# Side-chain swaps in a minibinder against a bacterial phosphatidylethanolamine-binding protein

Target, a bacterial phosphatidylethanolamine-binding protein: MRLKSVFENNGFMPAKYTCDAGDNSPEFIIEDVPENTKSFAMTMEDRDSPIRAMVHWIIFNIPADTREMKENKVPQASIQGTNDYGKCSYKGPCPDSSIHRYEFKLFALDRVLEVDERTKKAELENLIRGRTLAEAILTGLYSRD

Starting binder, 63 residues: NEIEAITNIIMAVATAIIKNKRFLRRNRPTLTPEEQREAEENIRQLQREFEELLREFERLKRQ

Backbone model:
Amino acid sequence: MRLKSVFENNGFMPAKYTCDAGDNSPEFIIEDVPENTKSFAMTMEDRDSPIRAMVHWIIFNIPADTREMKENKVPQASIQGTNDYGKCSYKGPCPDSSIHRYEFKLFALDRVLEVDERTKKAELENLIRGRTLAEAILTGLYSRD
Amino acid sequence: NEIEAITNIIMAVATAIIKNKRFLRRNRPTLTPEEQREAEENIRQLQREFEELLREFERLKRQ
Repeated sequence: MRLKSVFENNGFMPAKYTCDAGDNSPEFIIEDVPENTKSFAMTMEDRDSPIRAMVHWIIFNIPADTREMKENKVPQASIQGTNDYGKCSYKGPCPDSSIHRYEFKLFALDRVLEVDERTKKAELENLIRGRTLAEAILTGLYSRD
Repeated sequence: NEIEAITNIIMAVATAIIKNKRFLRRNRPTLTPEEQREAEENIRQLQREFEELLREFERLKRQ
């Protein structure tokens, strides 16, 4: 399975996806999806936060027929979980003065999850354990100077 | 290019190591033993990533 956007893996993210220009969620293209996929989940995490990894986005129950996620939109029927900023939404990169790695991880699941927007990353990880058919990673870089 | 991309990642990881070590040093008395172990493991993981990135950087330079 592959996850693509307008930025290259390990390339810089456009400012429109960040706190500098409106926190729009990126577009994504999903390729090589496992045949028995019943839903997707995606997380975004700042790997290089000064204290600990920070979760910027949790989304799950993305429909199994999804091959494109549009910029600044979530697929119908999908649910946004609670990020480390206490919001059920995309929080764009807003690093301090250094380059940070923002890891988007996509999971193809063998089921639809029976949970709601209160779901945090640790709970999501427990729910998908043993249910993940494939995973894909896309890393974007961003820095504020 | 691949050299520029890996250099940016090396800088990100190196900075994260420095910041995490500083945090642990400053806050050790207020952390639980579990929090302290988690922070130490995170630093070790970042250090492993840094060493892997340095090896990959060397490999790309020889091409």

The site was made mostly of target loops, including those around Asn10, Arg47 to Arg52, and Asp96 to Ile99, together with the strand residues Arg101 and Leu141. The binder's first helix lay across these loops, while its second helix offered Glu49 to the target's Arg47 and Arg101.

All structures and binding effects described here were computed, and none was measured. Each variant was built on the best design so far, called the current lead, and compared with it.

## p.Ile9Gln

In the binder's first helix, Ile9 packed against the target's Asn10 and Leu141. The p.Ile9Gln change was predicted to hurt binding. The variant had no reliable modelled position on the target, so its contacts could not be read. Perhaps this design depended on the nonpolar contact with Leu141, for which a polar amide was a poor substitute.

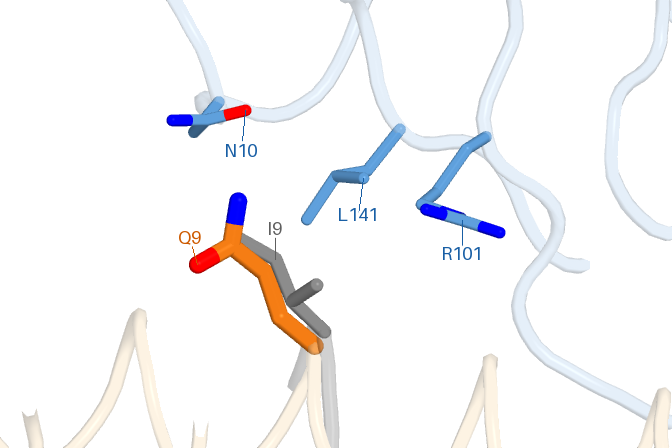
The p.Ile9Gln swap laid onto the earlier pose near target Asn10, Arg101 and Leu141, with the old side chain gray, the new one orange and target residues blue. Throughout, dashed lines are the polar contacts of just the one model drawn; the text counts only contacts that most of the models share.

## p.Ala5Ile and p.Glu49Leu

The binder's Ala5 only grazed target Asn10, whereas Glu49 formed salt bridges with both Arg47 and Arg101. My read on the pair was a probable loss in predicted affinity. No convincing complex emerged. Removing an acid from between two arginines was the likelier cause, although the swaps were not tested separately.

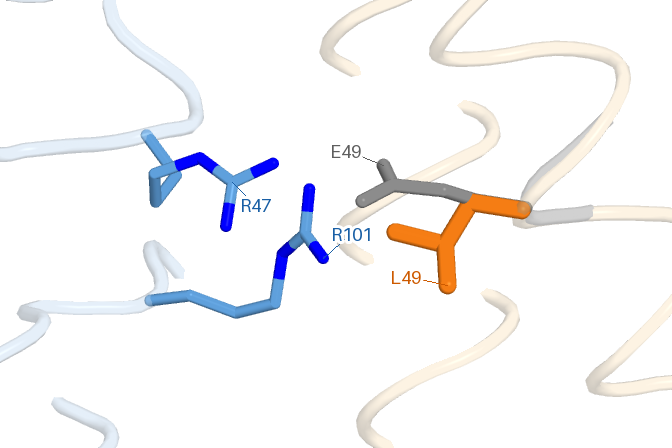
The p.Glu49Leu swap laid onto the earlier pose, beside target Arg47 and Arg101.

## p.Ile9Arg

This swap put a long, positive side chain in place of the binder's Ile9, which rested on target Asn10 and Leu141. The computed outcome for engagement of the target was a loss. Again the binder's placement was uncertain. Like glutamine, arginine gave up a compact nonpolar group, and its charge may also have been unwelcome near the target's Arg101.

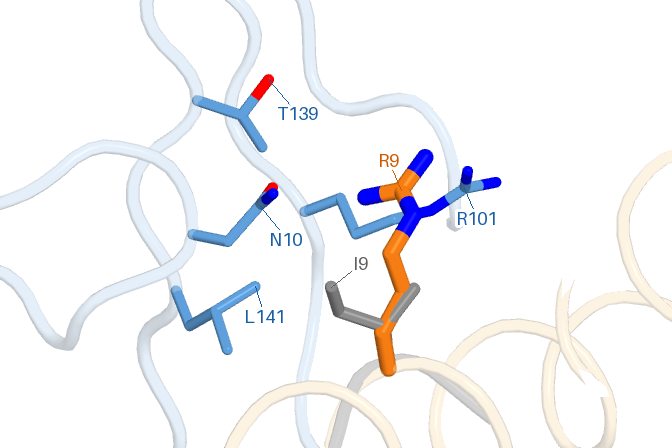
The p.Ile9Arg swap laid onto the earlier pose, among target Asn10, Arg101, Thr139 and Leu141.

## p.Leu46Lys

Leu46, in the binder's second helix, made only glancing contact with target Asp48 and Arg101. Applied to this binder, p.Leu46Lys was predicted to be highly beneficial for binding, and the variant became the current lead.

Lys46 hydrogen-bonded to the backbone of target Arg47 and packed on Asp48. Elsewhere, the binder's Asn20 met target Pro50, and Asn42 bonded to that proline's backbone. Lysine's amino group can donate hydrogen bonds, which leucine cannot do. That apparently outweighed the cost of sitting near the positive Arg101.

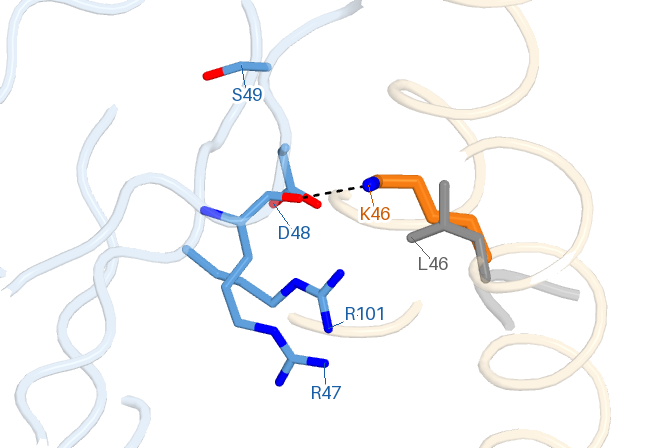
The p.Leu46Lys swap with target Arg47, Asp48, Ser49 and Arg101.

## p.Lys19Thr and p.Glu35Asp

The binder's Lys19 lay against target Asp96 and Ser98 and formed a salt bridge with the aspartate. Glu35, in the second helix, scarcely reached Ile51 and Arg52. Judged against the current lead, this variant's modelled hold on the target was firmer, and both swaps were carried forward.

Thr19 kept only the Ser98 contact, while Asp35 packed on Ile51 and paired with Arg52. Packing against target Arg101 also passed from the binder's Val13 to Ala12. The shorter acid may have placed its charge better, but neither swap could be credited alone.

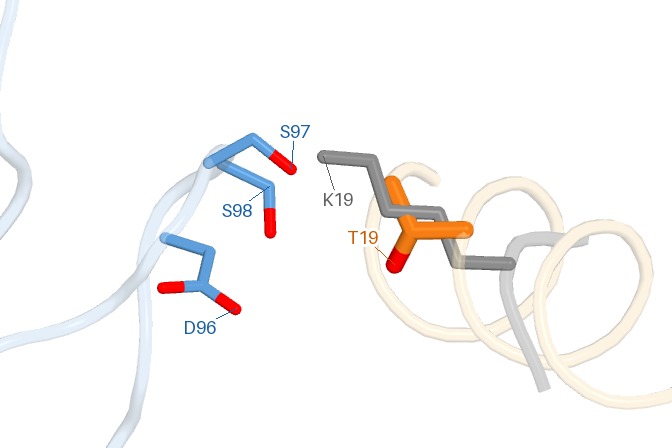
The p.Lys19Thr swap with target Asp96, Ser97 and Ser98.

## p.Glu49Trp

Here a large aromatic ring replaced the binder's Glu49, the partner of target Arg47 and Arg101. The p.Glu49Trp change was predicted to hurt binding badly.

Trp49 packed on target Ile99, Arg101 and Leu141, but both salt bridges vanished and the binder shifted. Its Asn8, Ile9 and Ala12 lost their contacts with Leu141, Asn10 and Arg101, respectively. The new packing seemed to be poor compensation for the lost charge pairing and the disturbed first helix.

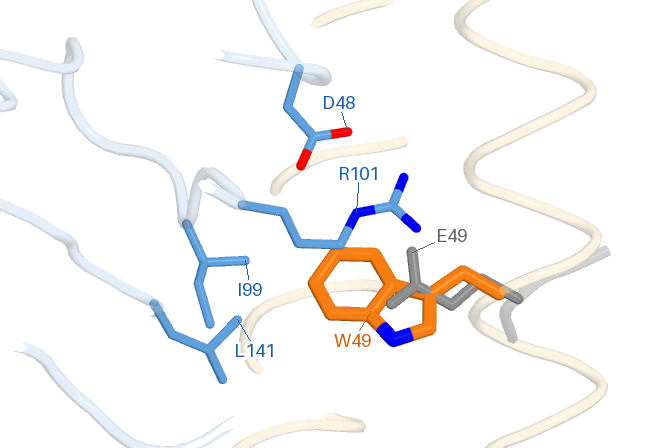
The p.Glu49Trp swap, with the old binder laid onto the new pose, near target Asp48, Ile99, Arg101 and Leu141.

## p.Lys46Ala

In the current lead, the binder's Lys46 sat near target Arg101, bonded to the Arg47 backbone, and both packed on Asp48 and formed a salt bridge with it. My read on p.Lys46Ala was a probable large loss in computed affinity.

Ala46 made no lasting contact. Although the binder's Asn8 picked up target Phe12, Ala39 left Ile51 and Asn42 lost its bond to the Ser49 backbone. This suggested that the lysine helped seat the second helix along the whole loop.

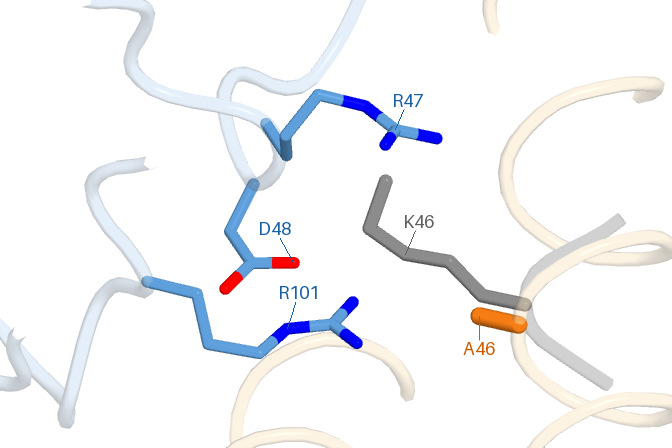
The p.Lys46Ala swap with target Arg47, Asp48 and Arg101.

## p.Ile9Gln on the current lead

The binder's Ile9 now packed only on target Asn10. The predicted outcome of p.Ile9Gln for engagement of the target was an improvement, and this variant became the current lead.

Gln9 still packed on Asn10, and the binder's Asn42 lost a hydrogen bond to the Ile51 backbone, so the contacts did not explain the gain. The reversal from the earlier attempt may have arisen because position 9 no longer rested on Leu141 and the second helix was better anchored. A swap's effect can depend on the design that receives it.

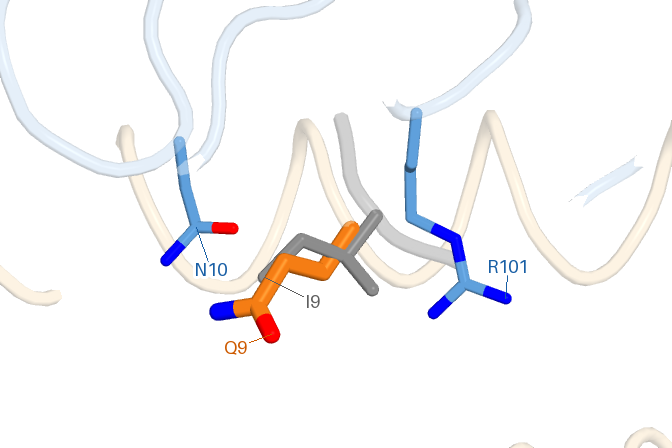
The p.Ile9Gln swap with target Asn10 and Arg101.

## p.Ala12Asp and p.Glu38Arg

The binder's Ala12 fitted against target Ile99 and Arg101, and Glu38 formed a salt bridge with Arg52. Together, the swaps were predicted to be severely detrimental to binding. The model could not place the variant with confidence. Either swap might have been responsible, since one pushed a charge against nonpolar Ile99 and the other turned attraction to Arg52 into likely repulsion.

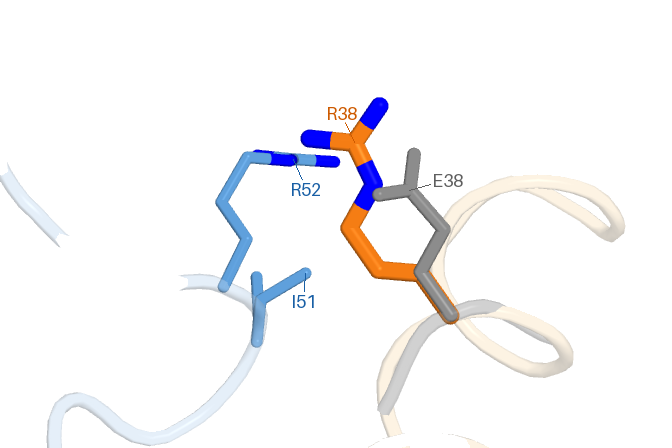
The p.Glu38Arg swap laid onto the earlier pose, beside target Ile51 and Arg52.

## p.Asn42Leu

The binder's Asn42 hydrogen-bonded to the backbone of target Ser49. Against the current lead, the p.Asn42Leu variant's modelled hold was much looser.

Leu42 packed on target Arg52 and the binder's Val13 regained Arg101, but the hydrogen bond was gone and Ala39 lost Ile51. Leucine is close to asparagine in size, so the missing polar group was the probable cause. An exposed loop backbone offers bonding partners that a hydrocarbon cannot use.

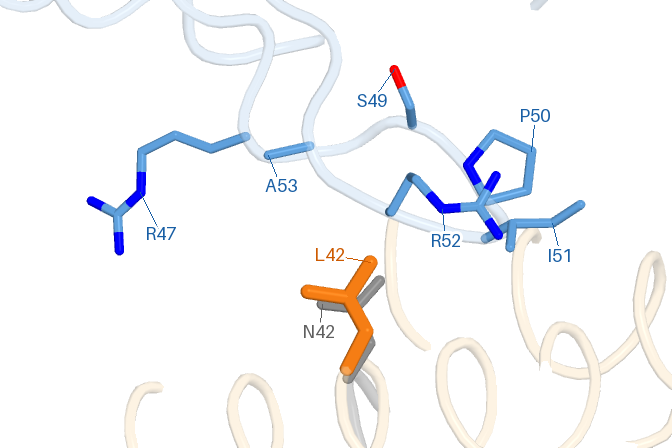
The p.Asn42Leu swap with target Arg47 and Ser49 through Ala53.

## p.Leu31Ile and p.Glu38Asp

Leu31, in the loop between the binder's helices, just brushed target Ile51, while Glu38 paired with Arg52. The combined change was predicted to be neutral for binding, and the current lead stayed. Ile31 had no consistent contact, and Asp38 kept the salt bridge. The flexible arginine could presumably reach an acid of either length.

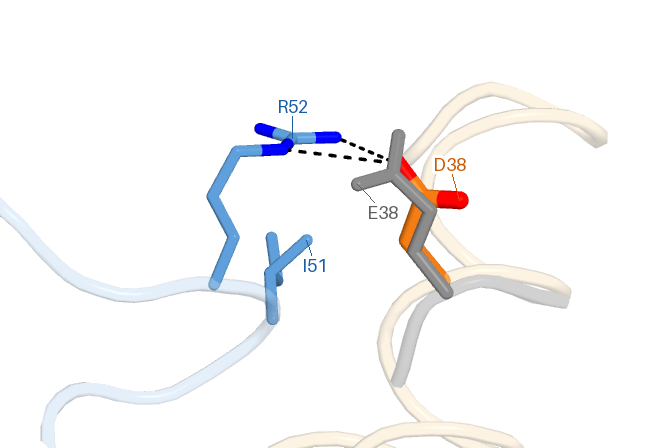
The p.Glu38Asp swap with target Ile51 and Arg52.

## p.Phe23Tyr

Phe23, in the binder's first helix, packed on target Pro50 and Ile51. My read on p.Phe23Tyr was probably no real difference in predicted affinity, and it was not kept. Tyr23 covered the same residues. The ring appeared to do the work, with the hydroxyl adding little.

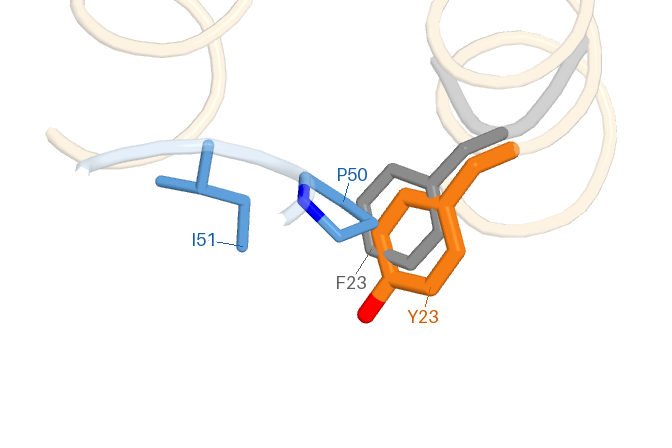
The p.Phe23Tyr swap with target Pro50 and Ile51.

## p.Asp35Thr

The binder's Asp35 packed on target Ile51 and formed a salt bridge with Arg52. The computed outcome of p.Asp35Thr for engagement of the target was a large loss. No dependable bound arrangement was found. Threonine lacks the charge to pair with Arg52, and its branched side chain is a poor helix former, so either property could have mattered.

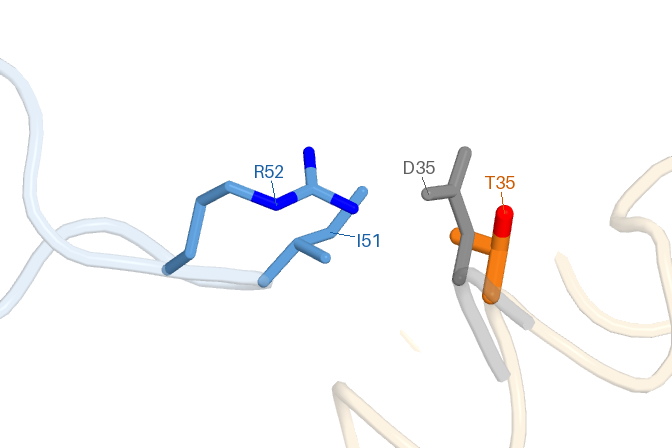
The p.Asp35Thr swap laid onto the earlier pose, beside target Ile51 and Arg52.

## p.Ala12Glu

This time the binder's Ala12, nestled against target Ile99 and Arg101, was changed alone. The p.Ala12Glu swap was predicted to be strongly detrimental to binding, and the binder's position was left unresolved. An acid near Arg101 might look attractive, but this spot probably lacked room for a larger, charged group. The earlier Asp12 variant fitted the same reading.

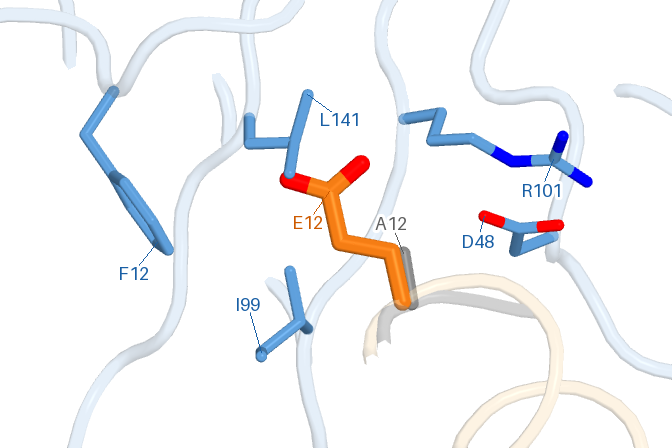
The p.Ala12Glu swap laid onto the earlier pose, among target Phe12, Asp48, Ile99, Arg101 and Leu141.

## p.Leu31Val

The binder's loop residue Leu31, in marginal contact with target Ile51, was shortened to valine. The variant's modelled hold was neither firmer nor looser, so the current lead remained.

Val31 did not steadily touch the target. Elsewhere, the binder's Val13 met Arg101, Glu38 packed on Arg52, and Asn42 bonded to the Ile51 backbone, with no evident net benefit. Position 31 seemed peripheral.

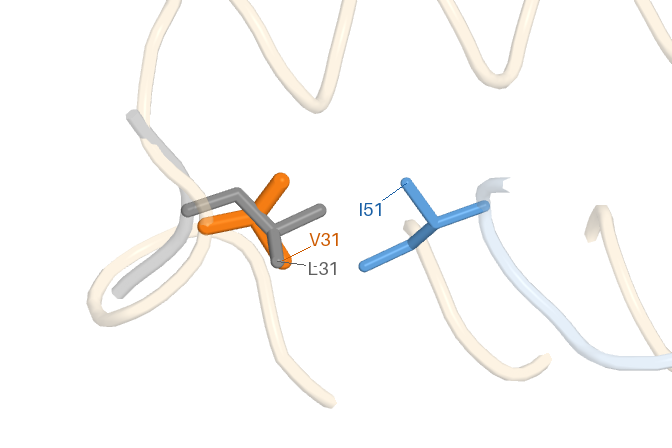
The p.Leu31Val swap with target Ile51.

## p.Lys46Leu

This swap restored the starting leucine in place of the binder's Lys46, which engaged target Asp48 and the Arg47 backbone near Arg101. The p.Lys46Leu change was predicted to hurt binding.

Leu46 only skimmed Asp48 and Arg101, although the binder's Thr15 gained contact with Ser98. With alanine and leucine both falling short, lysine's advantage most likely came from its charged tip.

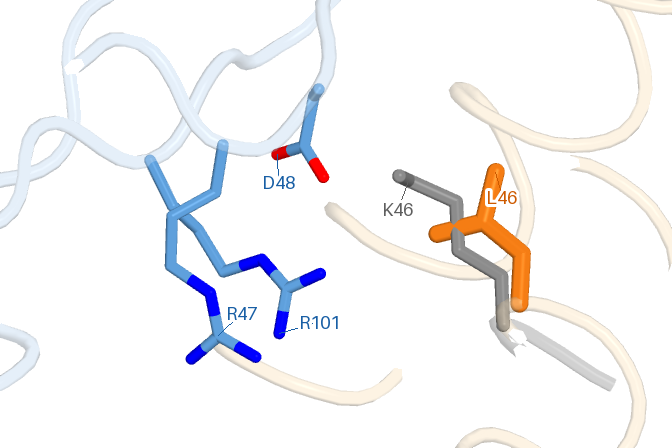
The p.Lys46Leu swap with target Arg47, Asp48 and Arg101.

## The resulting design

The best design carried p.Ile9Gln, p.Lys19Thr, p.Glu35Asp and p.Leu46Lys. It had a confidently modelled interface and was predicted to bind far better than the starting binder.

Final binder: NEIEAITNQIMAVATAIITNKRFLRRNRPTLTPEDQREAEENIRQKQREFEELLREFERLKRQ

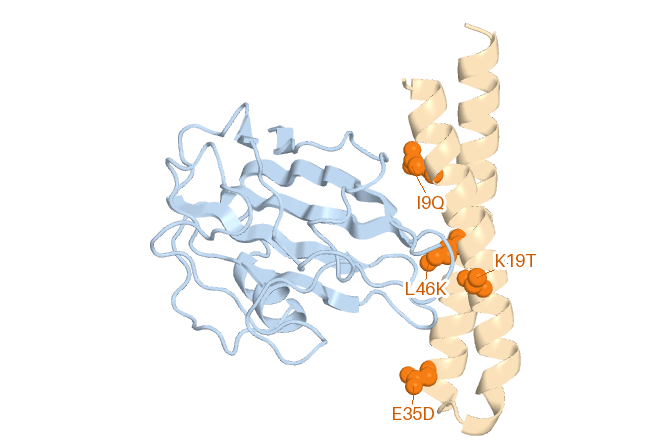
The whole final complex, with the target pale blue, the binder pale orange and the side chains that differ from the start as orange spheres.

## What this target wants from a binder

The predictions favored a polar second helix matched to the target's Arg47 to Arg52 loop. That meant lysine at binder position 46 for Asp48 and the Arg47 backbone, asparagine at 42 for the Ser49 backbone, and glutamate at 49 for Arg47 and Arg101. Acids at 35 and 38 faced Arg52, with aspartate favored at 35 and either length apparently tolerated at 38.

On the first helix, the models favored keeping a small alanine at 12 against Ile99 and Arg101, and accepted phenylalanine or tyrosine at 23 over Pro50 and Ile51. Glutamine at 9 helped only in the later design. Binder Asn8, Met11, Ala16 and Ala39 also made contacts but were never varied, while loop position 31 mattered little.

The predictions argued against acids at 12, removing the charge at 35, and nonpolar replacements at 42, 46 or 49. Extra packing did not make up for a lost hydrogen bond or salt bridge at those second-helix positions.